Engineer: The target is the Surface-adhesin protein E-like domain-containing protein from Variovorax sp.

Target sequence: MQISYRASTCLFLLCGALTAQAGWFTVAGIAGDDRGDYVQVDPVTLRFDGALRWLDVRVSRAAERTSTEGVRFRSFQGVAEVDCSASTARYVSATFHAEPHFAGAPIARFDYPRDRVRPMAFRQIEGNVSARVVRAACAVEPPGSDPTPSGEGPVGPDRGSAR

Starting minibinder: QEEEEEEEEEEEQEKKIKRALKLLQALYNPIDEDEPEEEDEEDEEKKKKRREKKKKKAKQLSLYREQAEKLIQRFVKKLSQ

Here is the predicted structure of the unmutated complex.
Amino acid sequence: MQISYRASTCLFLLCGALTAQAGWFTVAGIAGDDRGDYVQVDPVTLRFDGALRWLDVRVSRAAERTSTEGVRFRSFQGVAEVDCSASTARYVSATFHAEPHFAGAPIARFDYPRDRVRPMAFRQIEGNVSARVVRAACAVEPPGSDPTPSGEGPVGPDRGSAR
Amino acid sequence: QEEEEEEEEEEEQEKKIKRALKLLQALYNPIDEDEPEEEDEEDEEKKKKRREKKKKKAKQLSLYREQAEKLIQRFVKKLSQ
């Protein structure tokens, strides 16, 4: 639909409410697509601990799927833990919705300890999305970290990190 | 004393936004992997499918670039205020 109501109206008139929004960045698909899969990350949730990163990730699916835990869902939001030394990622937790677009009340929530790994995989979504998210999360220099082989960041006393 | 706490919170918020900007830049500039050129005996059907995949990828990258540029501009504006 090409005609946008200006801001449309309501959001622009309520401008204070949107200024606090973090902003989900779409890394695969098209945001809000009822008939497609899409993956988003929230860049302001990025956190660090050595070679580890955490980042909020959410996925909306074109059709209902069943999780490993048996939950029938259309969308979920989770916290991904990226291990930059292994170039892998897993979910730490996930919250599932029966509706696409993360709508409605959560229907289930799970925590995933390290002895029960749930890999961050975007099955049947093209574009190497998992690899791209891992690579990007690991490209950001952590504050005050020890040196990394690829991380020549801004000036710092050690290497590969900024102060 | 409360002014000092507000200044510390603003510095932490600025650092979060700067890191978010770097993450977006890393997602926005995908590493173009060299794709091997098709040189040999692929039939016409496979060549057509490969070309369609390439066009779909390029369109999708253009949409992601546009989205990332808007978010980057928003973050930069916030940092300059």

Analyst: All structures and effects here are computed predictions, and real binding may differ.

Engineer: What does p.Leu24Trp + p.Lys53Tyr + p.Gln60His do to the binder?

Analyst: The model makes this mutant less likely to bind and cannot place it reliably. Leu24, in the binder's first helix, originally rests against target Phe25 and Pro43. In the second helix, Lys53 only grazes target Glu126, and Gln60 target Ala28 and Gly29. Tryptophan may be too bulky at 24, but the substitutions cannot be separated.

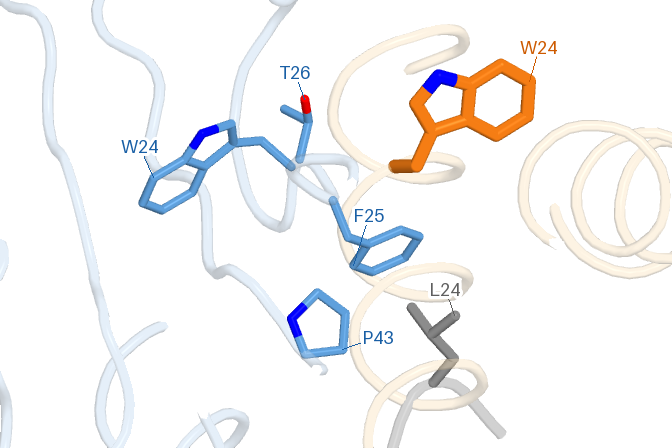
Binder p.Leu24Trp laid onto the earlier pose near target Phe25 and Pro43, with the old side chain gray, the new one orange and target residues blue. These views use one predicted model apiece and draw its polar contacts as dashes; the discussion ignores those that don't recur across predictions.

Engineer: What about p.Gln67Glu, in the second helix?

Analyst: It is more likely to bind, by the model, and becomes the running best. Like glutamine, the similarly shaped glutamate lies against target Phe25 and Thr26 and hydrogen-bonds to Thr26, including its backbone. A carboxylate may accept those bonds more strongly, but the contacts themselves don't explain the gain.

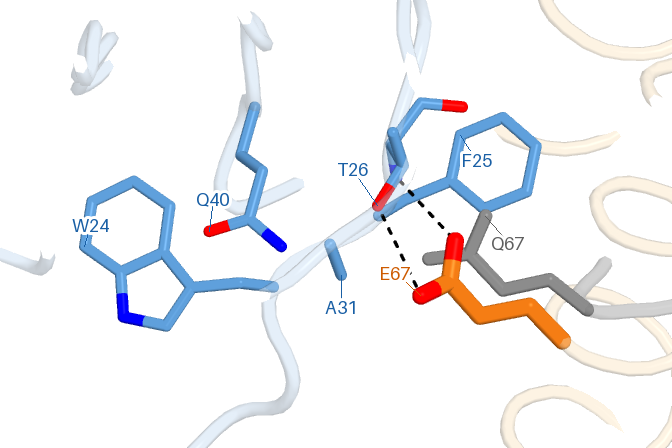
Binder p.Gln67Glu beside target Phe25 and Thr26.

Engineer: And p.Val76Lys?

Analyst: The predicted chance of binding is about the same, so the running best stays. Neither valine nor lysine at this second-helix position keeps contact with the target, which probably explains the tolerance.

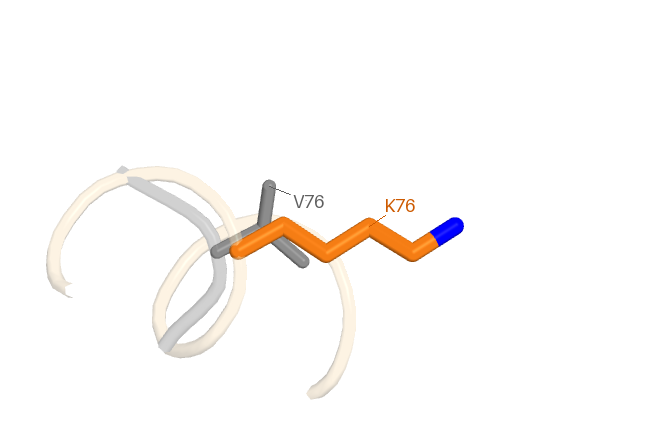
Binder p.Val76Lys, with no target residue close enough to draw.

Engineer: How does p.Glu9Gln + p.Phe75Trp + p.Lys78Asp fare?

Analyst: By the model it is less likely to bind, and it is dropped. Tryptophan at 75 meets target Val44 as phenylalanine does, while positions 9 and 78 have no lasting contact before or after. Yet the binder shifts: its Leu27 and Glu67 leave target Phe25, and its Leu63 leaves target Ile30. Losing that nonpolar contact may outweigh the new contacts of binder Tyr28 with target Thr26 and Val27.

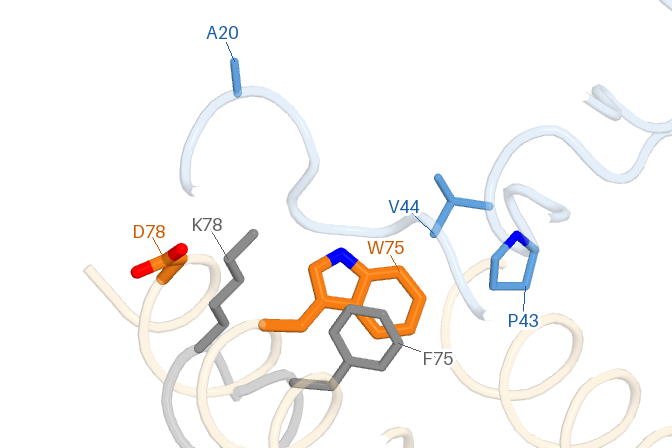
Binder p.Phe75Trp + p.Lys78Asp, with target Pro43 and Val44.

Engineer: What happens with p.Ile17Tyr + p.Leu21Glu, both in the first helix?

Analyst: Binding becomes less likely in the model, and the pair is not kept. Tyrosine reaches target Val44, which isoleucine does not, but binder Leu63 loses target Ile30. Neither residue at 21 engages the target, so any harm from the glutamate would be indirect, perhaps through the binder's own fold.

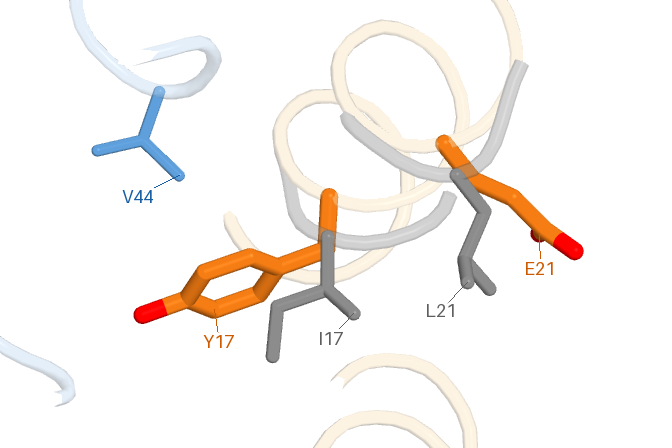
Binder p.Ile17Tyr + p.Leu21Glu, with target Val44.

Engineer: And p.Gln60His + p.Ala68Glu?

Analyst: The model rates it less likely to bind than the running best. Binder Ala68 sits against target Phe25, whereas glutamate hardly reaches it, and histidine at 60 loses a faint touch on target Gly29. The binder moves, giving up contacts with target Phe25, Ile30 and Val140. A charged side chain plausibly suits that aromatic ring poorly, though the histidine may contribute.

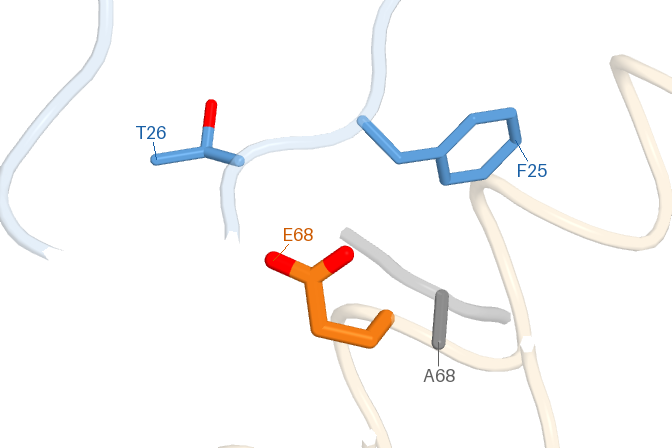
Binder p.Ala68Glu beside target Phe25 and Thr26.

Engineer: What does p.Glu9Gln do alone?

Analyst: It is about as likely to bind, by the model, and is not adopted. This first-helix position makes no stable target contact with or without its charge.

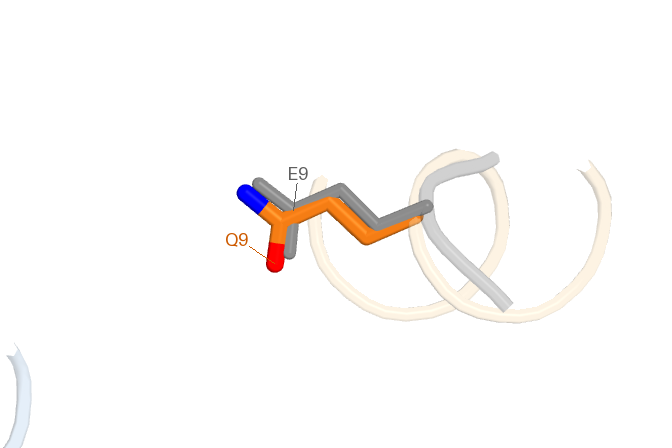
Binder p.Glu9Gln, with no target residue in drawing range.

Engineer: How about p.Leu24Glu + p.Tyr64Trp?

Analyst: This mutant is far less likely to bind, by the model, which finds no dependable placement. In the running best, Leu24 covers target Phe25, while Tyr64 in the second helix lies along target Thr26 to Gly29 and hydrogen-bonds to the Gly29 backbone. Glutamate brings charge to a nonpolar contact, and tryptophan is larger and lacks the hydroxyl. Either could be responsible.

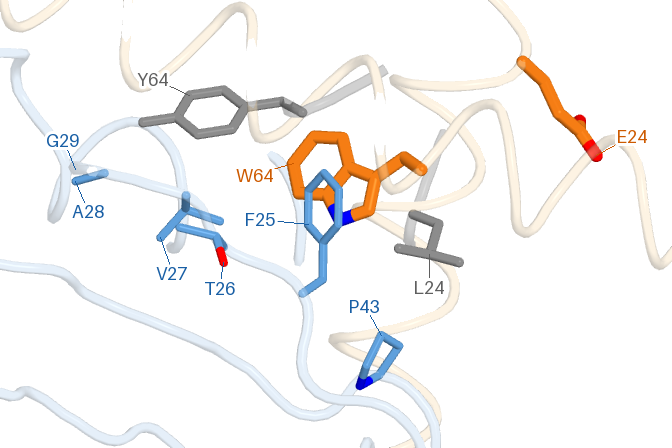
Binder p.Leu24Glu + p.Tyr64Trp laid onto the earlier pose, with target Phe25 through Gly29 and Pro43.

Engineer: What about p.Ala20Asp + p.Leu24Phe + p.Glu67Tyr?

Analyst: Predicted binding is far less likely, and the binder's position is again uncertain. Ala20, in the first helix, normally nestles against target Pro43 and Val44, an unwelcoming surface for aspartate. Tyrosine probably cannot reproduce Glu67's hydrogen bonds to target Thr26, and phenylalanine changes the shape facing target Phe25. Every replacement of Leu24 so far accompanies a loss, but always alongside other substitutions.

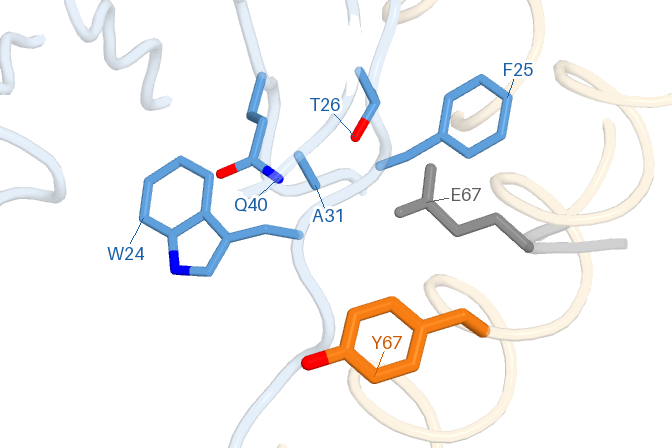
Binder p.Glu67Tyr laid onto the earlier pose beside target Phe25 and Thr26.

Engineer: And p.Leu27Ile + p.Ile31Lys + p.Arg74Asn?

Analyst: The model finds it less likely to bind, so it is set aside. Leu27, in the first helix, touches target Phe25, Val27, Val133 and Ala136. Isoleucine loses Phe25 and Val133, though its backbone gains a hydrogen bond to target Arg132. Position 31 has no regular contact either way, and asparagine at 74 loses a light touch on target Gln21 and Gly23. The binder shifts, and its Glu67 loses a hydrogen bond to target Thr26. Isoleucine, branching nearer the backbone, may fill this hydrophobic site less well, but it is not tested alone.

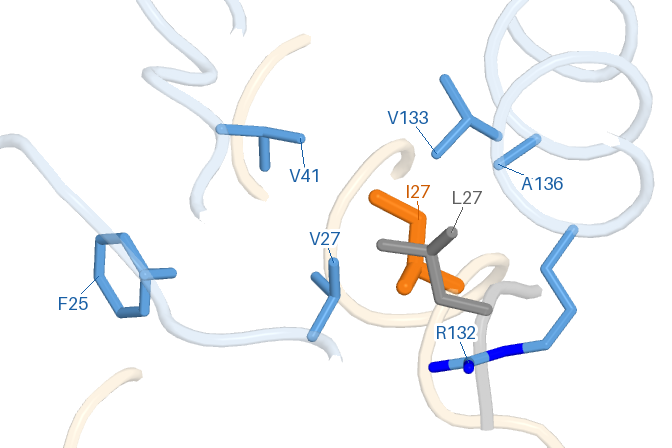
Binder p.Leu27Ile among target Phe25, Val27, Val133 and Ala136.

Engineer: What does p.Leu71Tyr do?

Analyst: It leaves the design far less likely to bind, by the model. Leucine at this second-helix position rests on target Gly23 and Phe25. Tyrosine also reaches target Trp24 and Pro43 and hydrogen-bonds to the Gly23 backbone. However, binder Tyr64 loses target Thr26 and Val27, and binder Leu63 loses target Ile30. The larger ring seems to gain local contacts at the expense of the fit further along the helix.

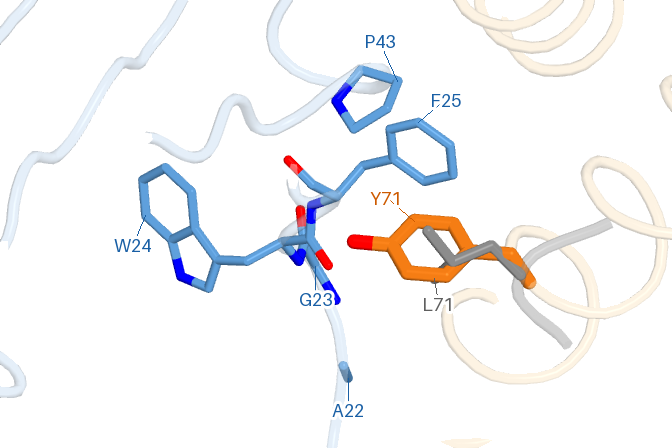
Binder p.Leu71Tyr with target Gly23, Trp24, Phe25 and Pro43.

Engineer: How does p.Glu9Gln + p.Ile17Tyr fare?

Analyst: The model judges it more likely to bind, and both substitutions join p.Gln67Glu in the running best. Gln9 remains out of contact, Tyr17 newly leans on target Val44, and binder Leu27 picks up target Val41. Since p.Glu9Gln alone is neutral, the tyrosine probably drives the gain by covering more nonpolar surface. That also points to p.Leu21Glu as the liability in the earlier pair.

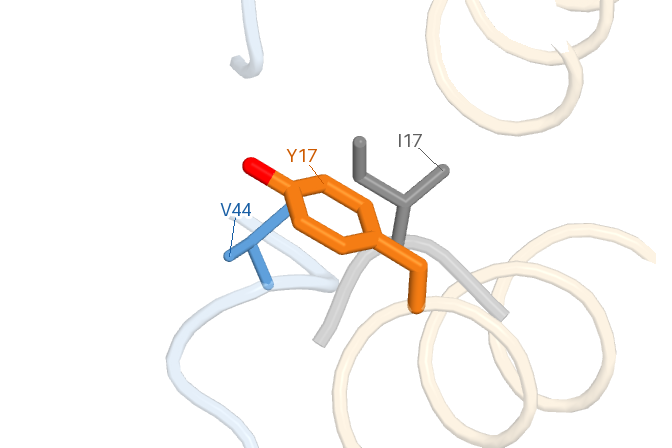
Binder p.Ile17Tyr beside target Val44.

Engineer: And p.Lys15His + p.Ala20Gln?

Analyst: Binding is far less likely, according to the model. Position 15, in the first helix, holds no target contact in either form. Glutamine at 20 keeps target Pro43 but loses the alanine's contact with Val44. Binder Lys16 also leaves target Val44, and binder Leu27 leaves target Val41. Together with the aspartate mutant, this suggests that position 20 needs a small nonpolar residue, though neither mutant isolates it.

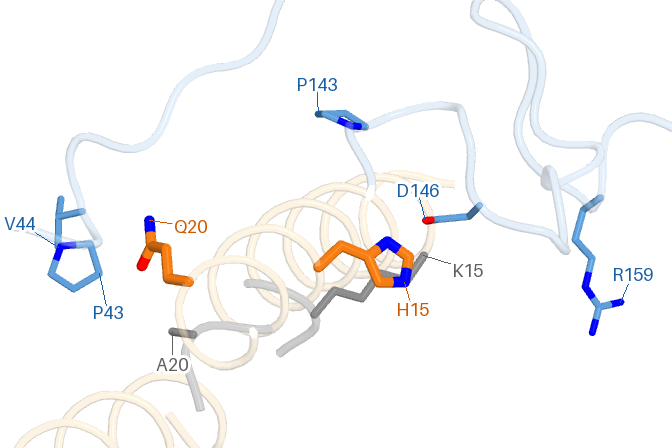
Binder p.Lys15His + p.Ala20Gln, with target Pro43, Val44 and Pro143.

Engineer: What about p.Leu27Phe + p.Glu67Ala?

Analyst: By the model, this pair is far less likely to bind. Phenylalanine keeps most of leucine's partners but trades target Phe25 for Arg132. Alanine still touches target Phe25 but has no side-chain group to hydrogen-bond with Thr26. The binder shifts, and its Leu63 and Tyr64 lose nonpolar contact with target Ile30 and Gly29, respectively. Both the added bulk and the missing bonds could matter.

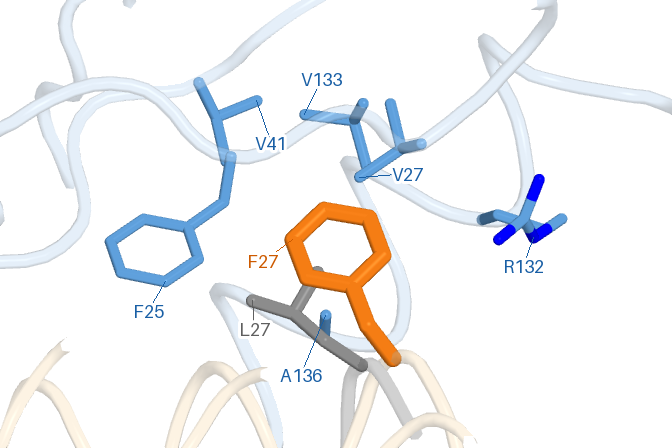
Binder p.Leu27Phe among target Phe25, Val27, Val41, Arg132, Val133 and Ala136.

Engineer: What happens with p.Glu14Lys + p.Pro30Ala + p.Glu33Phe?

Analyst: This mutant is more likely to bind, by the model, and becomes the running best. None of these first-helix positions has a persistent contact in the previous best. Now Ala30 meets target Arg132 and Phe33 lies against target Arg135, while Lys14 stays clear. Binder Asp34 gains a salt bridge to target Arg132, Ile31 reaches target Phe25, and Arg74 hydrogen-bonds to target Gln21. Removing proline may let the helix settle closer, and aromatic rings pair well with arginine, but the credit cannot be divided.

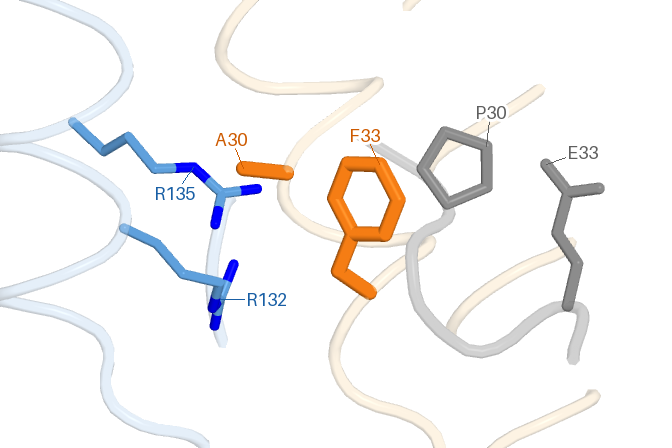
Binder p.Pro30Ala + p.Glu33Phe near target Arg132 and Arg135, with the old binder laid onto the new pose.

Engineer: And p.Tyr64Pro + p.Ala68Arg?

Analyst: The model makes binding far less likely and yields no trustworthy pose. Proline removes the ring lying along target Thr26, Ala28 and Gly29, cannot make tyrosine's hydrogen bond, and tends to break helices. Arginine puts a long, charged side chain where alanine meets target Phe25. Either could spoil the second helix's fit.

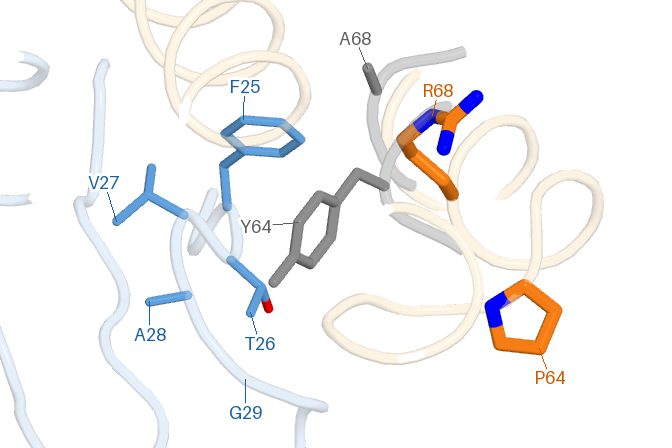
Binder p.Tyr64Pro + p.Ala68Arg laid onto the earlier pose, with target Phe25 through Gly29.

Engineer: How about p.Glu66Lys + p.Phe75Trp + p.Val76Lys?

Analyst: It is roughly as likely to bind, by the model, so the running best stands. Positions 66 and 76 stay off the interface. Trp75 keeps target Val44 and adds Gly23 and Pro43, but binder Phe33 loses target Arg135 and Asp34 loses its salt bridge to target Arg132. These changes may cancel, and tryptophan need not be the cause of the earlier loss with p.Lys78Asp.

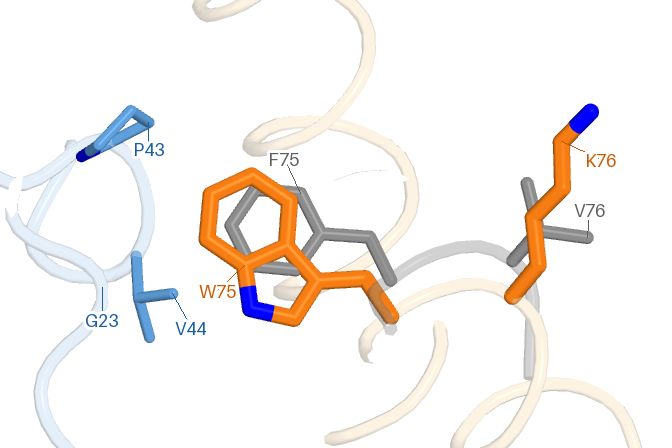
Binder p.Phe75Trp + p.Val76Lys, with target Gly23, Pro43 and Val44.

Engineer: Which design is best overall?

Analyst: The one carrying p.Glu9Gln + p.Glu14Lys + p.Ile17Tyr + p.Pro30Ala + p.Glu33Phe + p.Gln67Glu. By the model it is far more likely to bind than the start, with a confidently predicted interface.

Final sequence: QEEEEEEEQEEEQKKKYKRALKLLQALYNAIDFDEPEEEDEEDEEKKKKRREKKKKKAKQLSLYREEAEKLIQRFVKKLSQ

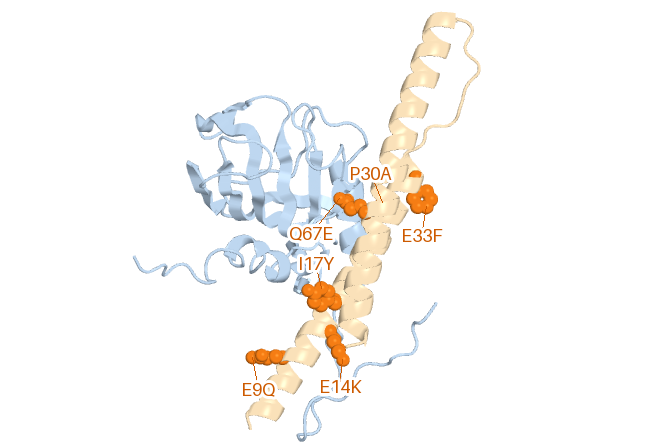
The final complex, with the target pale blue, the binder pale orange and side chains that differ from the start as orange spheres.

Engineer: What does this target want from a binder?

Analyst: The predictions favor close nonpolar cover of target Phe25, Pro43, Val44 and the helix bearing Ala136. The binder supplies it with leucines at 23, 24, 27 and 71, small alanines at 20 and 68, and aromatic rings at 17 and 75. Along target Thr26 to Gly29, they favor the hydrogen bonds of binder Glu67 and Tyr64. Near target Arg132 and Arg135, they favor binder Ala30 and Phe33 as a set, with Asp34 forming a salt bridge.

The clearest substitution to avoid is tyrosine at 71, despite its extra contacts. Combined mutants also argue against larger or charged residues at 20, 24 and 68, reshaping Leu27, replacing Tyr64 and removing the hydrogen bonding at 67. Binder positions 9 and 76 appear tolerant, but the result at 21 suggests that a residue can matter without touching the target.